# Tuning an antibody against an Ada metal-binding domain protein

The starting design is an antibody Fv that sits across the helices and loops of a bacterial Ada DNA repair metal-binding domain-containing protein.

Target: MWKLLDAQGEPSLSREPGRLGGHRRSKVYGRLDCPAALLALSKGGYRQHRVFFIDEPTAISAGFRPCGRCMVAEYRQWNSENRKQETECSSYHH

Starting design: VH: EVQLVQSGAEVKKPGASVKVSCKASGYTSTRQVIHWVRQAPGQGLEWIGGILPAYGLPFYRRKFQGRVTMTADTSTSTVYMELSSLRSEDTAVYYCARPRLLYRFAFHYWGQGTLVTVSS VL: DVQVTQSPSSLSASVGDRVTITCRSSQSLLYGDGKNYLSWYLHKPGKAPQLLIYEGSKRASGVPDRFSGSGSGTDFTLTISSLQPEDFATYYCQQELQTRGTFGQGTKVEIK

Modelled complex:
Amino acid sequence: MWKLLDAQGEPSLSREPGRLGGHRRSKVYGRLDCPAALLALSKGGYRQHRVFFIDEPTAISAGFRPCGRCMVAEYRQWNSENRKQETECSSYHH
Amino acid sequence: EVQLVQSGAEVKKPGASVKVSCKASGYTSTRQVIHWVRQAPGQGLEWIGGILPAYGLPFYRRKFQGRVTMTADTSTSTVYMELSSLRSEDTAVYYCARPRLLYRFAFHYWGQGTLVTVSS
Amino acid sequence: DVQVTQSPSSLSASVGDRVTITCRSSQSLLYGDGKNYLSWYLHKPGKAPQLLIYEGSKRASGVPDRFSGSGSGTDFTLTISSLQPEDFATYYCQQELQTRGTFGQGTKVEIK
């Protein structure tokens, strides 16, 4: 049994291992073999916030955004869409 | 402009089921979660669950697990919430709601609401 | 689960009054991106809820300037600087952090 996060961001036990990793504090998901995540794990401090998802739809439903390093296409779509929406509804971030 | 239009009011007897629809129009994304929220008389807002239409992936508050089913028809931009084994305490206005920003949970868009009345 | 609790449960006020409503979260809603994941809604009988404030302090489109949100971390405030007749309603805070839409119990603002 593997401990994963479900679509509501709650701990859940699974018979299957997670296919994606995430960082709970930044709410970013990515590939298990993401170089940036592996580097952060090797330095410590990152490990206590490391979470896992069965698939991308689950990570999305839990409110995580794609990693800009290992999921570039998904990140660009997310970033472009959210910048467009924020400009139409609220002030700029910077 | 995004609009969410729900099906009309329903009157049901205890033990029956109700299925409420929510049709999205305007700029729609199947990667946005559509949420369902209800308000019973004299009560606050209560989240029921949601569905990610691109994957047909529903998720429910544990209180409703086993009694609620959410489905999506992406060809018509419509989601459905079915609640079974109705009881009087299920009398409420049911809303569908949708965030504006991807993968966020502030509900910028709401359906008009569907009154479901459960009475003998 | 993240829980949010509002105060007060109800209040009476007159047109023109300054009204404040507080919301306390069981966990910090301030995240690594510098944003506070807390929203405020207005709800009148017979109408859909209306988003007023998101990310703790950002007004949603079309929301009048008299509505403002403040606070950070676990403590948040909604302020109505000069209450108008259309503002008599029930107000809800909601944590934006988890998919599960956790709403406060509501604050009813009634005419004095």
């Amino acid at each position: 049994m593997w401990k994963l996060l479900d679509a509501q961001g709650e701990p859940s036990l699974s018979r299957e291992p997670g296919r994606l990793g995430g960082h709970r504090r930044s709410k970013v998901y990515g590939r298990l073999d993401c170089p940036a995540a592996l580097l952060a794990l090797s330095k410590g401090g990152y490990r206590q916030h490391r979470v896992f998802f069965i698939d991308e739809p689950t990570a999305i439903s839990a409110g995580f955004r794609p990693c800009g390093r290992c999921m570039v296409a998904e990140y660009r779509q997310w970033n472009s869409e959210n910048r467009k929406q924020e400009t139409e509804c609220s002030s700029y971030h910077h | 402009e995004v609009q969410l239009v729900q099906s009309g009011a329903e009157v049901k007897k205890p033990g029956a089921s109700v299925k409420v629809s929510c049709k999205a129009s305007g700029y729609t994304s199947t990667r946005q979660v559509i949420h369902w929220v209800r308000q019973a008389p004299g009560q606050g807002l209560e989240w029921i669950g949601g569905i990610l239409p691109a994957y047909g992936l529903p998720f429910y508050r544990r209180k409703f697990q086993g009694r609620v089913t959410m489905t999506a028809d992406t060809s018509t931009s419509t989601v459905y919430m079915e609640l079974s084994s109705l009881r009087s305490e299920d009398t409420a206005v049911y809303y569908c709601a949708r965030p504006r920003l991807l993968y966020r949970f502030a509900f910028h868009y709401w359906g008009q609401g569907t009154l479901v009345t459960v009475s003998s | 689960d993240v829980q949010v609790t509002q105060s007060p449960s109800s209040l009476s006020a007159s047109v023109g009054d300054r009204v404040t409503i507080t919301c306390r979260s069981s966990q910090s809603l301030l995240y690594g991106d510098g944003k506070n994941y807390l929203s405020w809604y207005l709800h009148k009988p017979g109408k859909a809820p209306q988003l007023l404030i998101y990310e703790g302090s950002k007004r949603a489109s079309g929301v009048p300037d008299r509505f403002s949100g403040s606070g950070s971390g676990t403590d948040f405030t909604l302020t109505i600087s000069s209450l108008q007749p259309e503002d008599f309603a029930t107000y809800y805070c909601q944590q934006e952090l988890q998919t599960r839409g956790t709403f406060g119990q509501g604050t009813k603002v009634e005419i004095k």

H: and L: mark the antibody's heavy and light chains, and unprefixed residues belong to the target. Numbering is sequential along each chain.

The CDR-H2 loop rests on Pro57, while CDR-H3 reaches from around Gly63 to the helix carrying Trp78 and Asn82. The light chain meets Gln8, Glu10, Arg25 and Lys27. All structures and outcomes here are computed, and none has been confirmed by experiment.

## 1. H:Leu57Phe

Problem: H:Leu57, in CDR-H2, touches Pro57. Does phenylalanine make a stronger or weaker predicted binder than the start?

Solution: Stronger, and this mutant becomes the current lead. The ring keeps Pro57 and adds Ala7, Thr58 and Ser61, probably covering surface that leucine cannot reach.

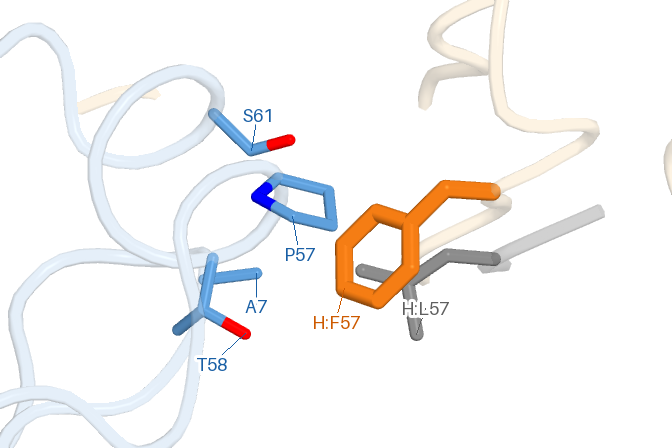
H:Leu57Phe beside Ala7, Pro57, Thr58 and Ser61, with the old side chain gray, the new one orange and target residues blue. The close-ups each come from a single predicted structure, whose polar contacts are dashed; the discussion ignores those that don't recur across predictions.

## 2. H:Leu101Asn and H:Tyr103Phe

Problem: In CDR-H3, H:Leu101 touches Asn82, while H:Tyr103 nestles among Ile60, Gly63, Arg65, Pro66 and Trp78. Does predicted binding go down after both swaps?

Solution: Yes, sharply, and the antibody has no reliable placement. One swap makes a greasy side chain polar and the other removes a hydroxyl; either could be responsible.

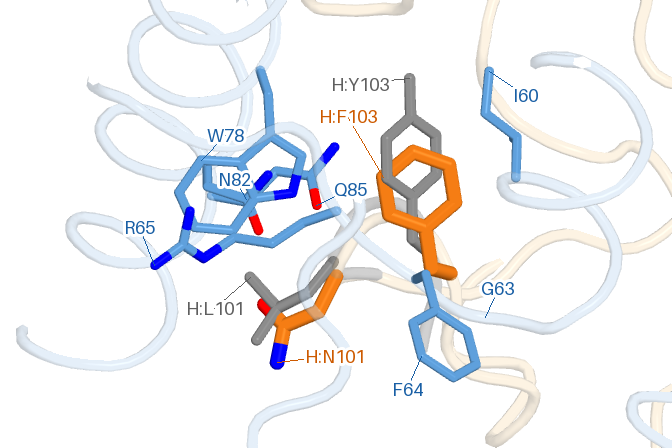
H:Leu101Asn and H:Tyr103Phe with Ile60, Arg65, Trp78 and Asn82.

## 3. H:Leu102His

Problem: H:Leu102, in CDR-H3, lies against Trp78 and Glu81, and its backbone hydrogen-bonds to Asn82. Would you keep histidine here or drop it?

Solution: Drop it; predicted binding suffers badly. No dependable pose emerges, but a polar ring may be a poor substitute for leucine against Trp78.

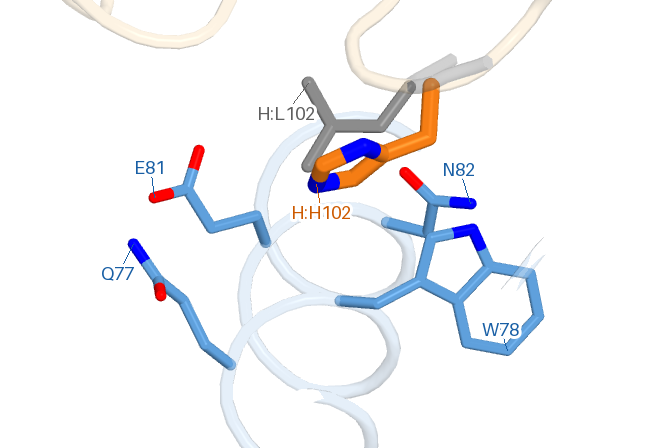
H:Leu102His laid onto the earlier design's pose, near Trp78, Glu81 and Asn82.

## 4. H:Tyr55Phe

Problem: H:Tyr55, in CDR-H2, hydrogen-bonds to Glu56 and rests on Pro57. Gain, loss or no change from removing its hydroxyl?

Solution: A predicted gain, and the swap joins the current lead. Phenylalanine gives up the hydrogen bond but touches both Pro57 and Ile60, suggesting that nonpolar contact matters more here.

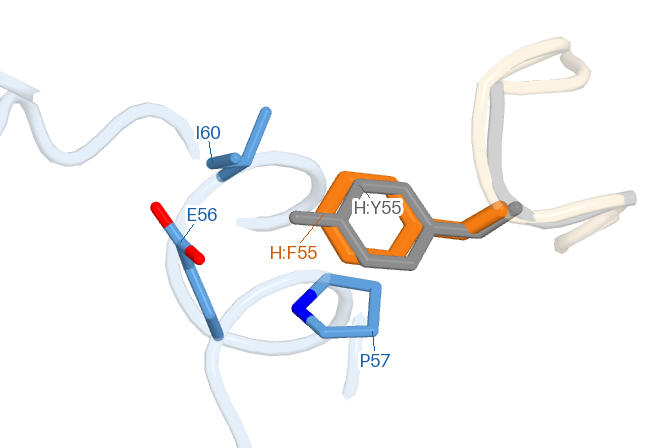
H:Tyr55Phe beside Glu56, Pro57 and Ile60.

## 5. H:Arg31Ile and H:Arg100His

Problem: H:Arg31, in CDR-H1, forms a salt bridge with Glu56 and touches Gln77. H:Arg100, in CDR-H3, meets Cys89 and makes a backbone hydrogen bond to Gln85. Is the double mutant predicted to bind more strongly or more weakly than the current lead?

Solution: Far more weakly, with no trustworthy pose. Losing the salt bridge is a plausible cause, though this pair cannot separate the two swaps.

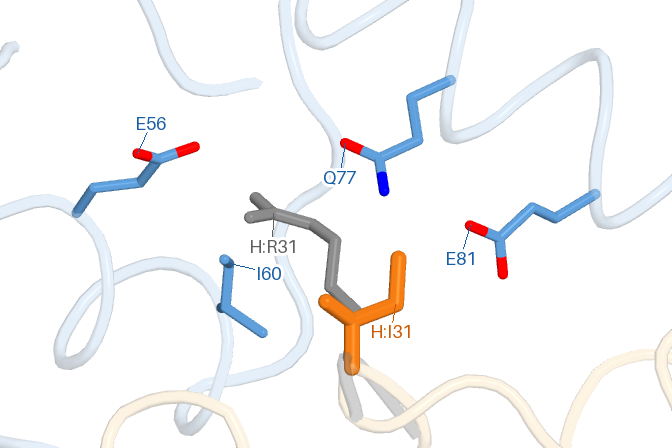
H:Arg31Ile laid onto the earlier design's pose, near Glu56 and Gln77.

## 6. H:Leu52Phe

Problem: H:Leu52, in CDR-H2, sits against Pro57 and Ile60. Does predicted binding fall with phenylalanine?

Solution: Yes, steeply. The modelled complex is too uncertain to read, but the ring may crowd a space that leucine already fills.

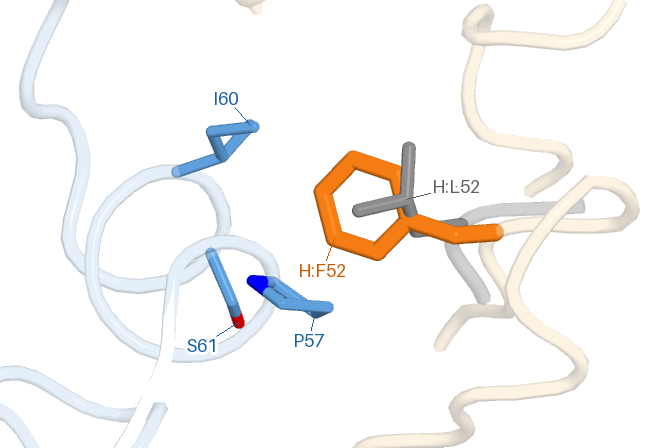
H:Leu52Phe beside Pro57, Ile60 and Ser61.

## 7. H:Gln32Tyr

Problem: H:Gln32, in CDR-H1, has no consistent partner on the target. Keep the tyrosine mutant or drop it?

Solution: Keep it; predicted binding improves greatly, making this the current lead. Tyrosine leans on Glu81 and hydrogen-bonds to it. Its long, rigid side chain probably spans a gap that glutamine leaves open.

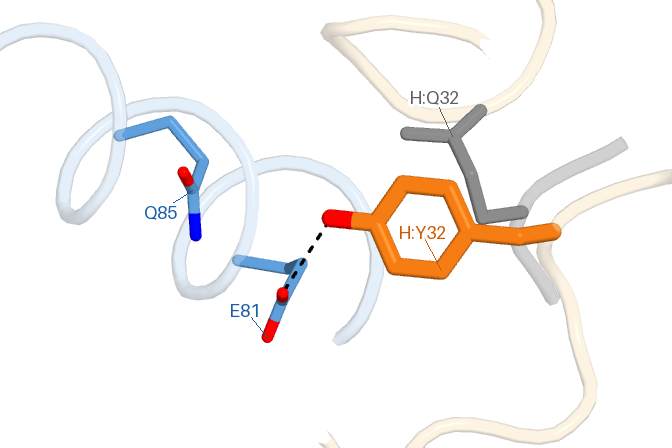
H:Gln32Tyr with Glu81 and Gln85.

## 8. H:Phe55Ile

Problem: H:Phe55 now covers Glu56, Pro57 and Ile60. Gain, loss or no change from isoleucine?

Solution: A large predicted loss, with no settled pose. Both tyrosine and phenylalanine support the modelled interface, so this position seems to need a flat ring, beyond simple greasiness.

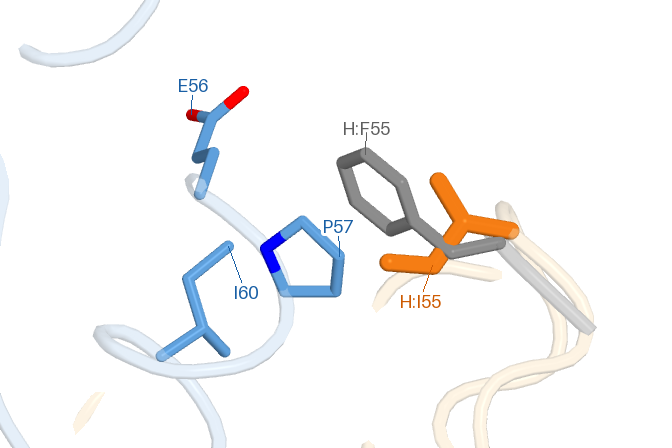
H:Phe55Ile laid onto the earlier design's pose, near Glu56, Pro57 and Ile60.

## 9. H:Arg31Asn

Problem: H:Arg31 pairs with Glu56 and now hydrogen-bonds to Gln77. Does asparagine give a stronger or weaker predicted binder?

Solution: A much weaker one, whose placement is uncertain. Like isoleucine earlier, asparagine is short and uncharged, which points to a need for arginine's reach and charge.

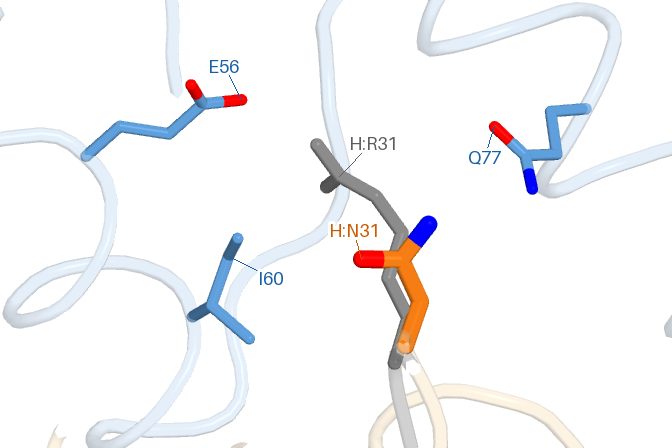
H:Arg31Asn with Glu56, Ile60 and Gln77.

## 10. H:Phe105Tyr

Problem: H:Phe105, in CDR-H3, lies over Ala62 and Gly63. Does adding a hydroxyl lower predicted binding?

Solution: Yes, by a lot. Tyrosine keeps Gly63 and hydrogen-bonds to the Ser61 backbone, but loses Ala62. The new bond may not repay the cost of burying a polar group.

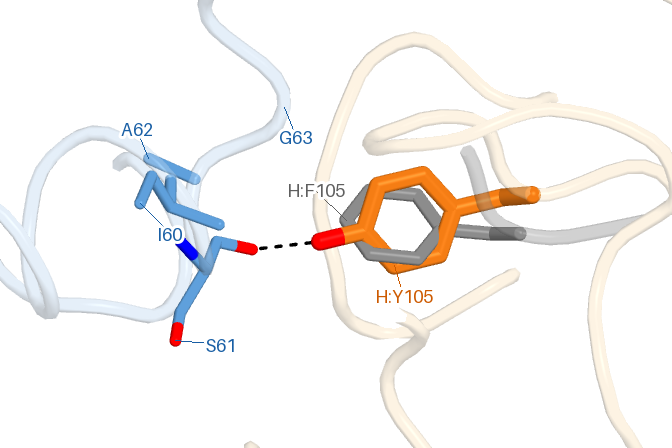
H:Phe105Tyr beside Ser61, Ala62 and Gly63.

## 11. H:Leu102His

Problem: H:Leu102 still meets Trp78, Glu81 and Asn82. With H:Phe55 and H:Tyr32 in place, would you keep histidine or drop it?

Solution: Drop it; predicted binding again suffers heavily and the pose is unresolved. Gains elsewhere do not rescue this swap.

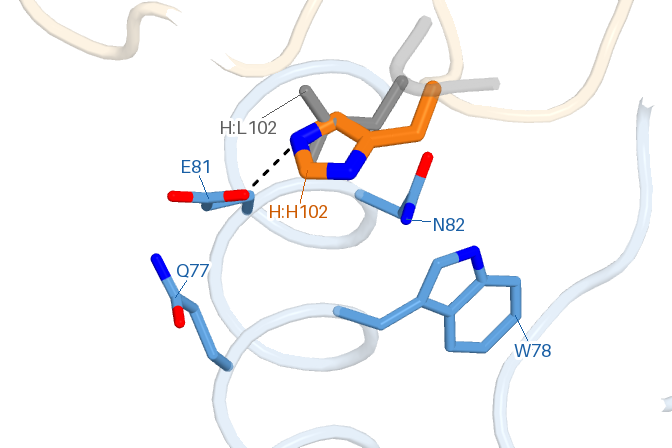
H:Leu102His with Trp78, Glu81 and Asn82.

## 12. H:Leu102Arg

Problem: The same leucine touches acidic Glu81 as well as Trp78. Gain, loss or no change from positively charged arginine?

Solution: A large predicted loss, without a credible pose. Alongside the histidine results, this suggests that a compact nonpolar fit outweighs any available charge pairing.

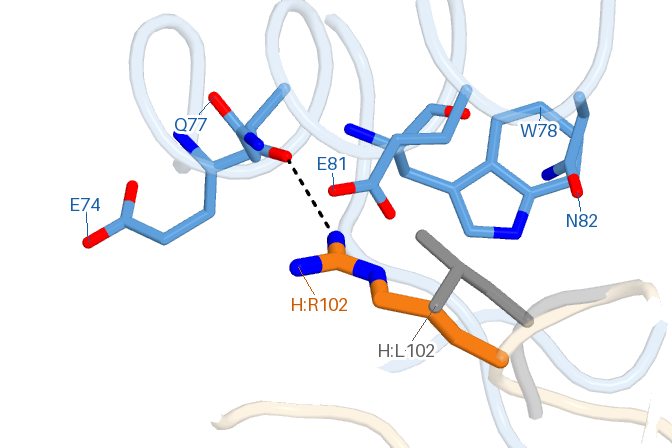
H:Leu102Arg with Glu74, Trp78, Glu81 and Asn82.

## 13. L:Gly32Asp and L:Gln98Asn

Problem: L:Gly32, in CDR-L1, only grazes Arg25, while L:Gln98, in CDR-L3, hydrogen-bonds to Glu10. Is the double mutant a stronger or weaker predicted binder?

Solution: Stronger, and both swaps enter the current lead. L:Asp32 settles against Arg25 with a salt bridge and a hydrogen bond between backbones, while L:Asn98 trades Glu10 for contact with Gln8. The charge pair is an appealing explanation, but neither swap is tested alone.

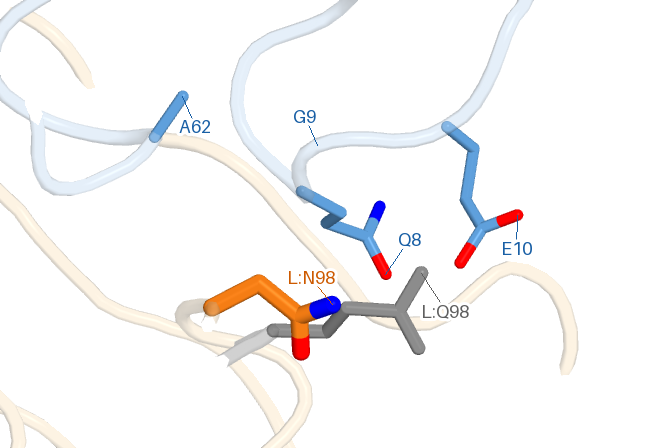
L:Gln98Asn near Gln8, Gly9, Glu10 and Ala62.

## 14. L:Arg100Pro

Problem: L:Arg100, in CDR-L3, forms a salt bridge with Glu10. Does predicted binding go down with proline?

Solution: No, it stays about level, and the current lead keeps arginine. Proline touches Gln8, and L:Asn98 gains a hydrogen bond to the Gln8 backbone, perhaps offsetting the lost bridge.

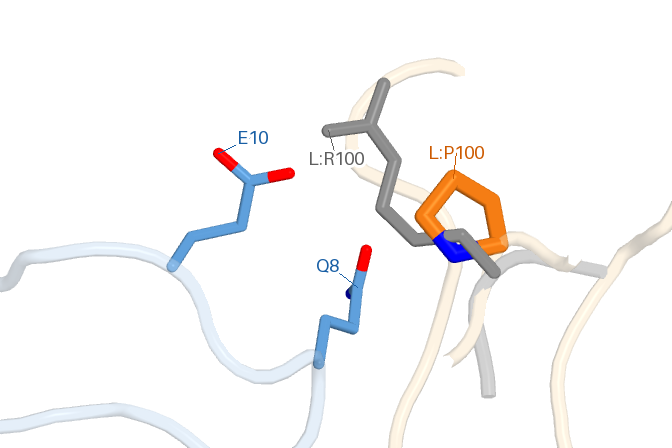
L:Arg100Pro beside Gln8 and Glu10.

## 15. L:Arg59Ser

Problem: L:Arg59, in CDR-L2, makes no lasting contact with the target. Keep serine or drop it?

Solution: Either way; predicted binding hardly shifts, so the current lead stands. Serine finds no steady partner either, which likely explains the indifference.

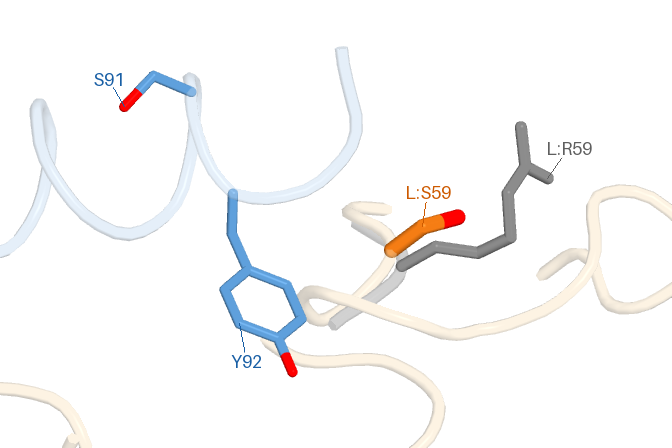
L:Arg59Ser with Ser91 and Tyr92.

## 16. H:Leu101Thr

Problem: H:Leu101 lies along Asn82, Gln85 and Glu86. Gain, loss or no change from threonine?

Solution: A large predicted loss. Threonine keeps Asn82 and Gln85 but misses Glu86, and H:Tyr32 and H:Phe55 also lose packing. A shorter, more polar side chain may change how the heavy chain sits.

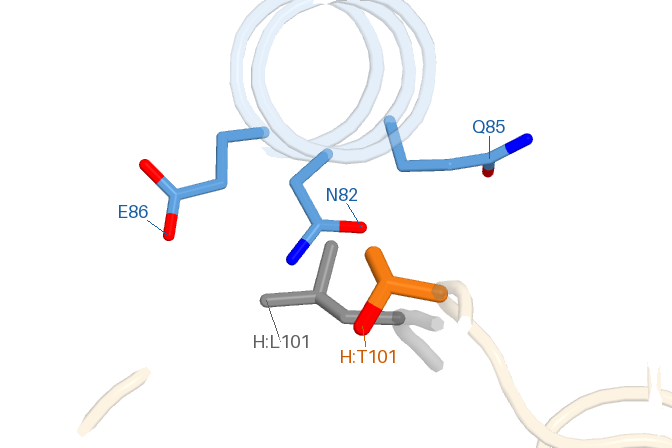
H:Leu101Thr beside Asn82, Gln85 and Glu86.

## What this target wants

Mutant 13 is the best overall, with far better predicted binding than the start. It carries H:Gln32Tyr, H:Tyr55Phe, H:Leu57Phe, L:Gly32Asp and L:Gln98Asn.

Final design: VH: EVQLVQSGAEVKKPGASVKVSCKASGYTSTRYVIHWVRQAPGQGLEWIGGILPAFGFPFYRRKFQGRVTMTADTSTSTVYMELSSLRSEDTAVYYCARPRLLYRFAFHYWGQGTLVTVSS VL: DVQVTQSPSSLSASVGDRVTITCRSSQSLLYDDGKNYLSWYLHKPGKAPQLLIYEGSKRASGVPDRFSGSGSGTDFTLTISSLQPEDFATYYCQQELNTRGTFGQGTKVEIK

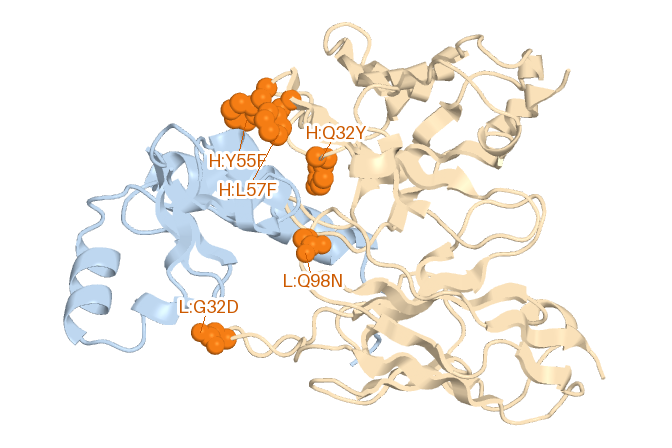
The final complex, with the target pale blue, the binder pale orange and side chains that differ from the start as orange spheres.

Around Pro57 and Ile60, the predictions favor a closely fitted nonpolar surface: rings at H:Phe55 and H:Phe57, beside the smaller H:Leu52. In CDR-H3 they favor H:Leu101 and H:Leu102 against the Trp78 helix, and H:Phe105 over Ala62 and Gly63. H:Tyr103 also packs broadly, though its hydroxyl is never tested alone.

Around that core, they favor polar side chains that reach charged partners: H:Arg31 for Glu56, H:Tyr32 for Glu81 and possibly L:Asp32 for Arg25. L:Arg59 and L:Arg100 each tolerate the swap tried.

The predictions argue against polar replacements for the CDR-H3 leucines, a hydroxyl on H:Phe105, extra bulk at H:Leu52, losing the ring at H:Phe55, and a short, neutral side chain in place of H:Arg31.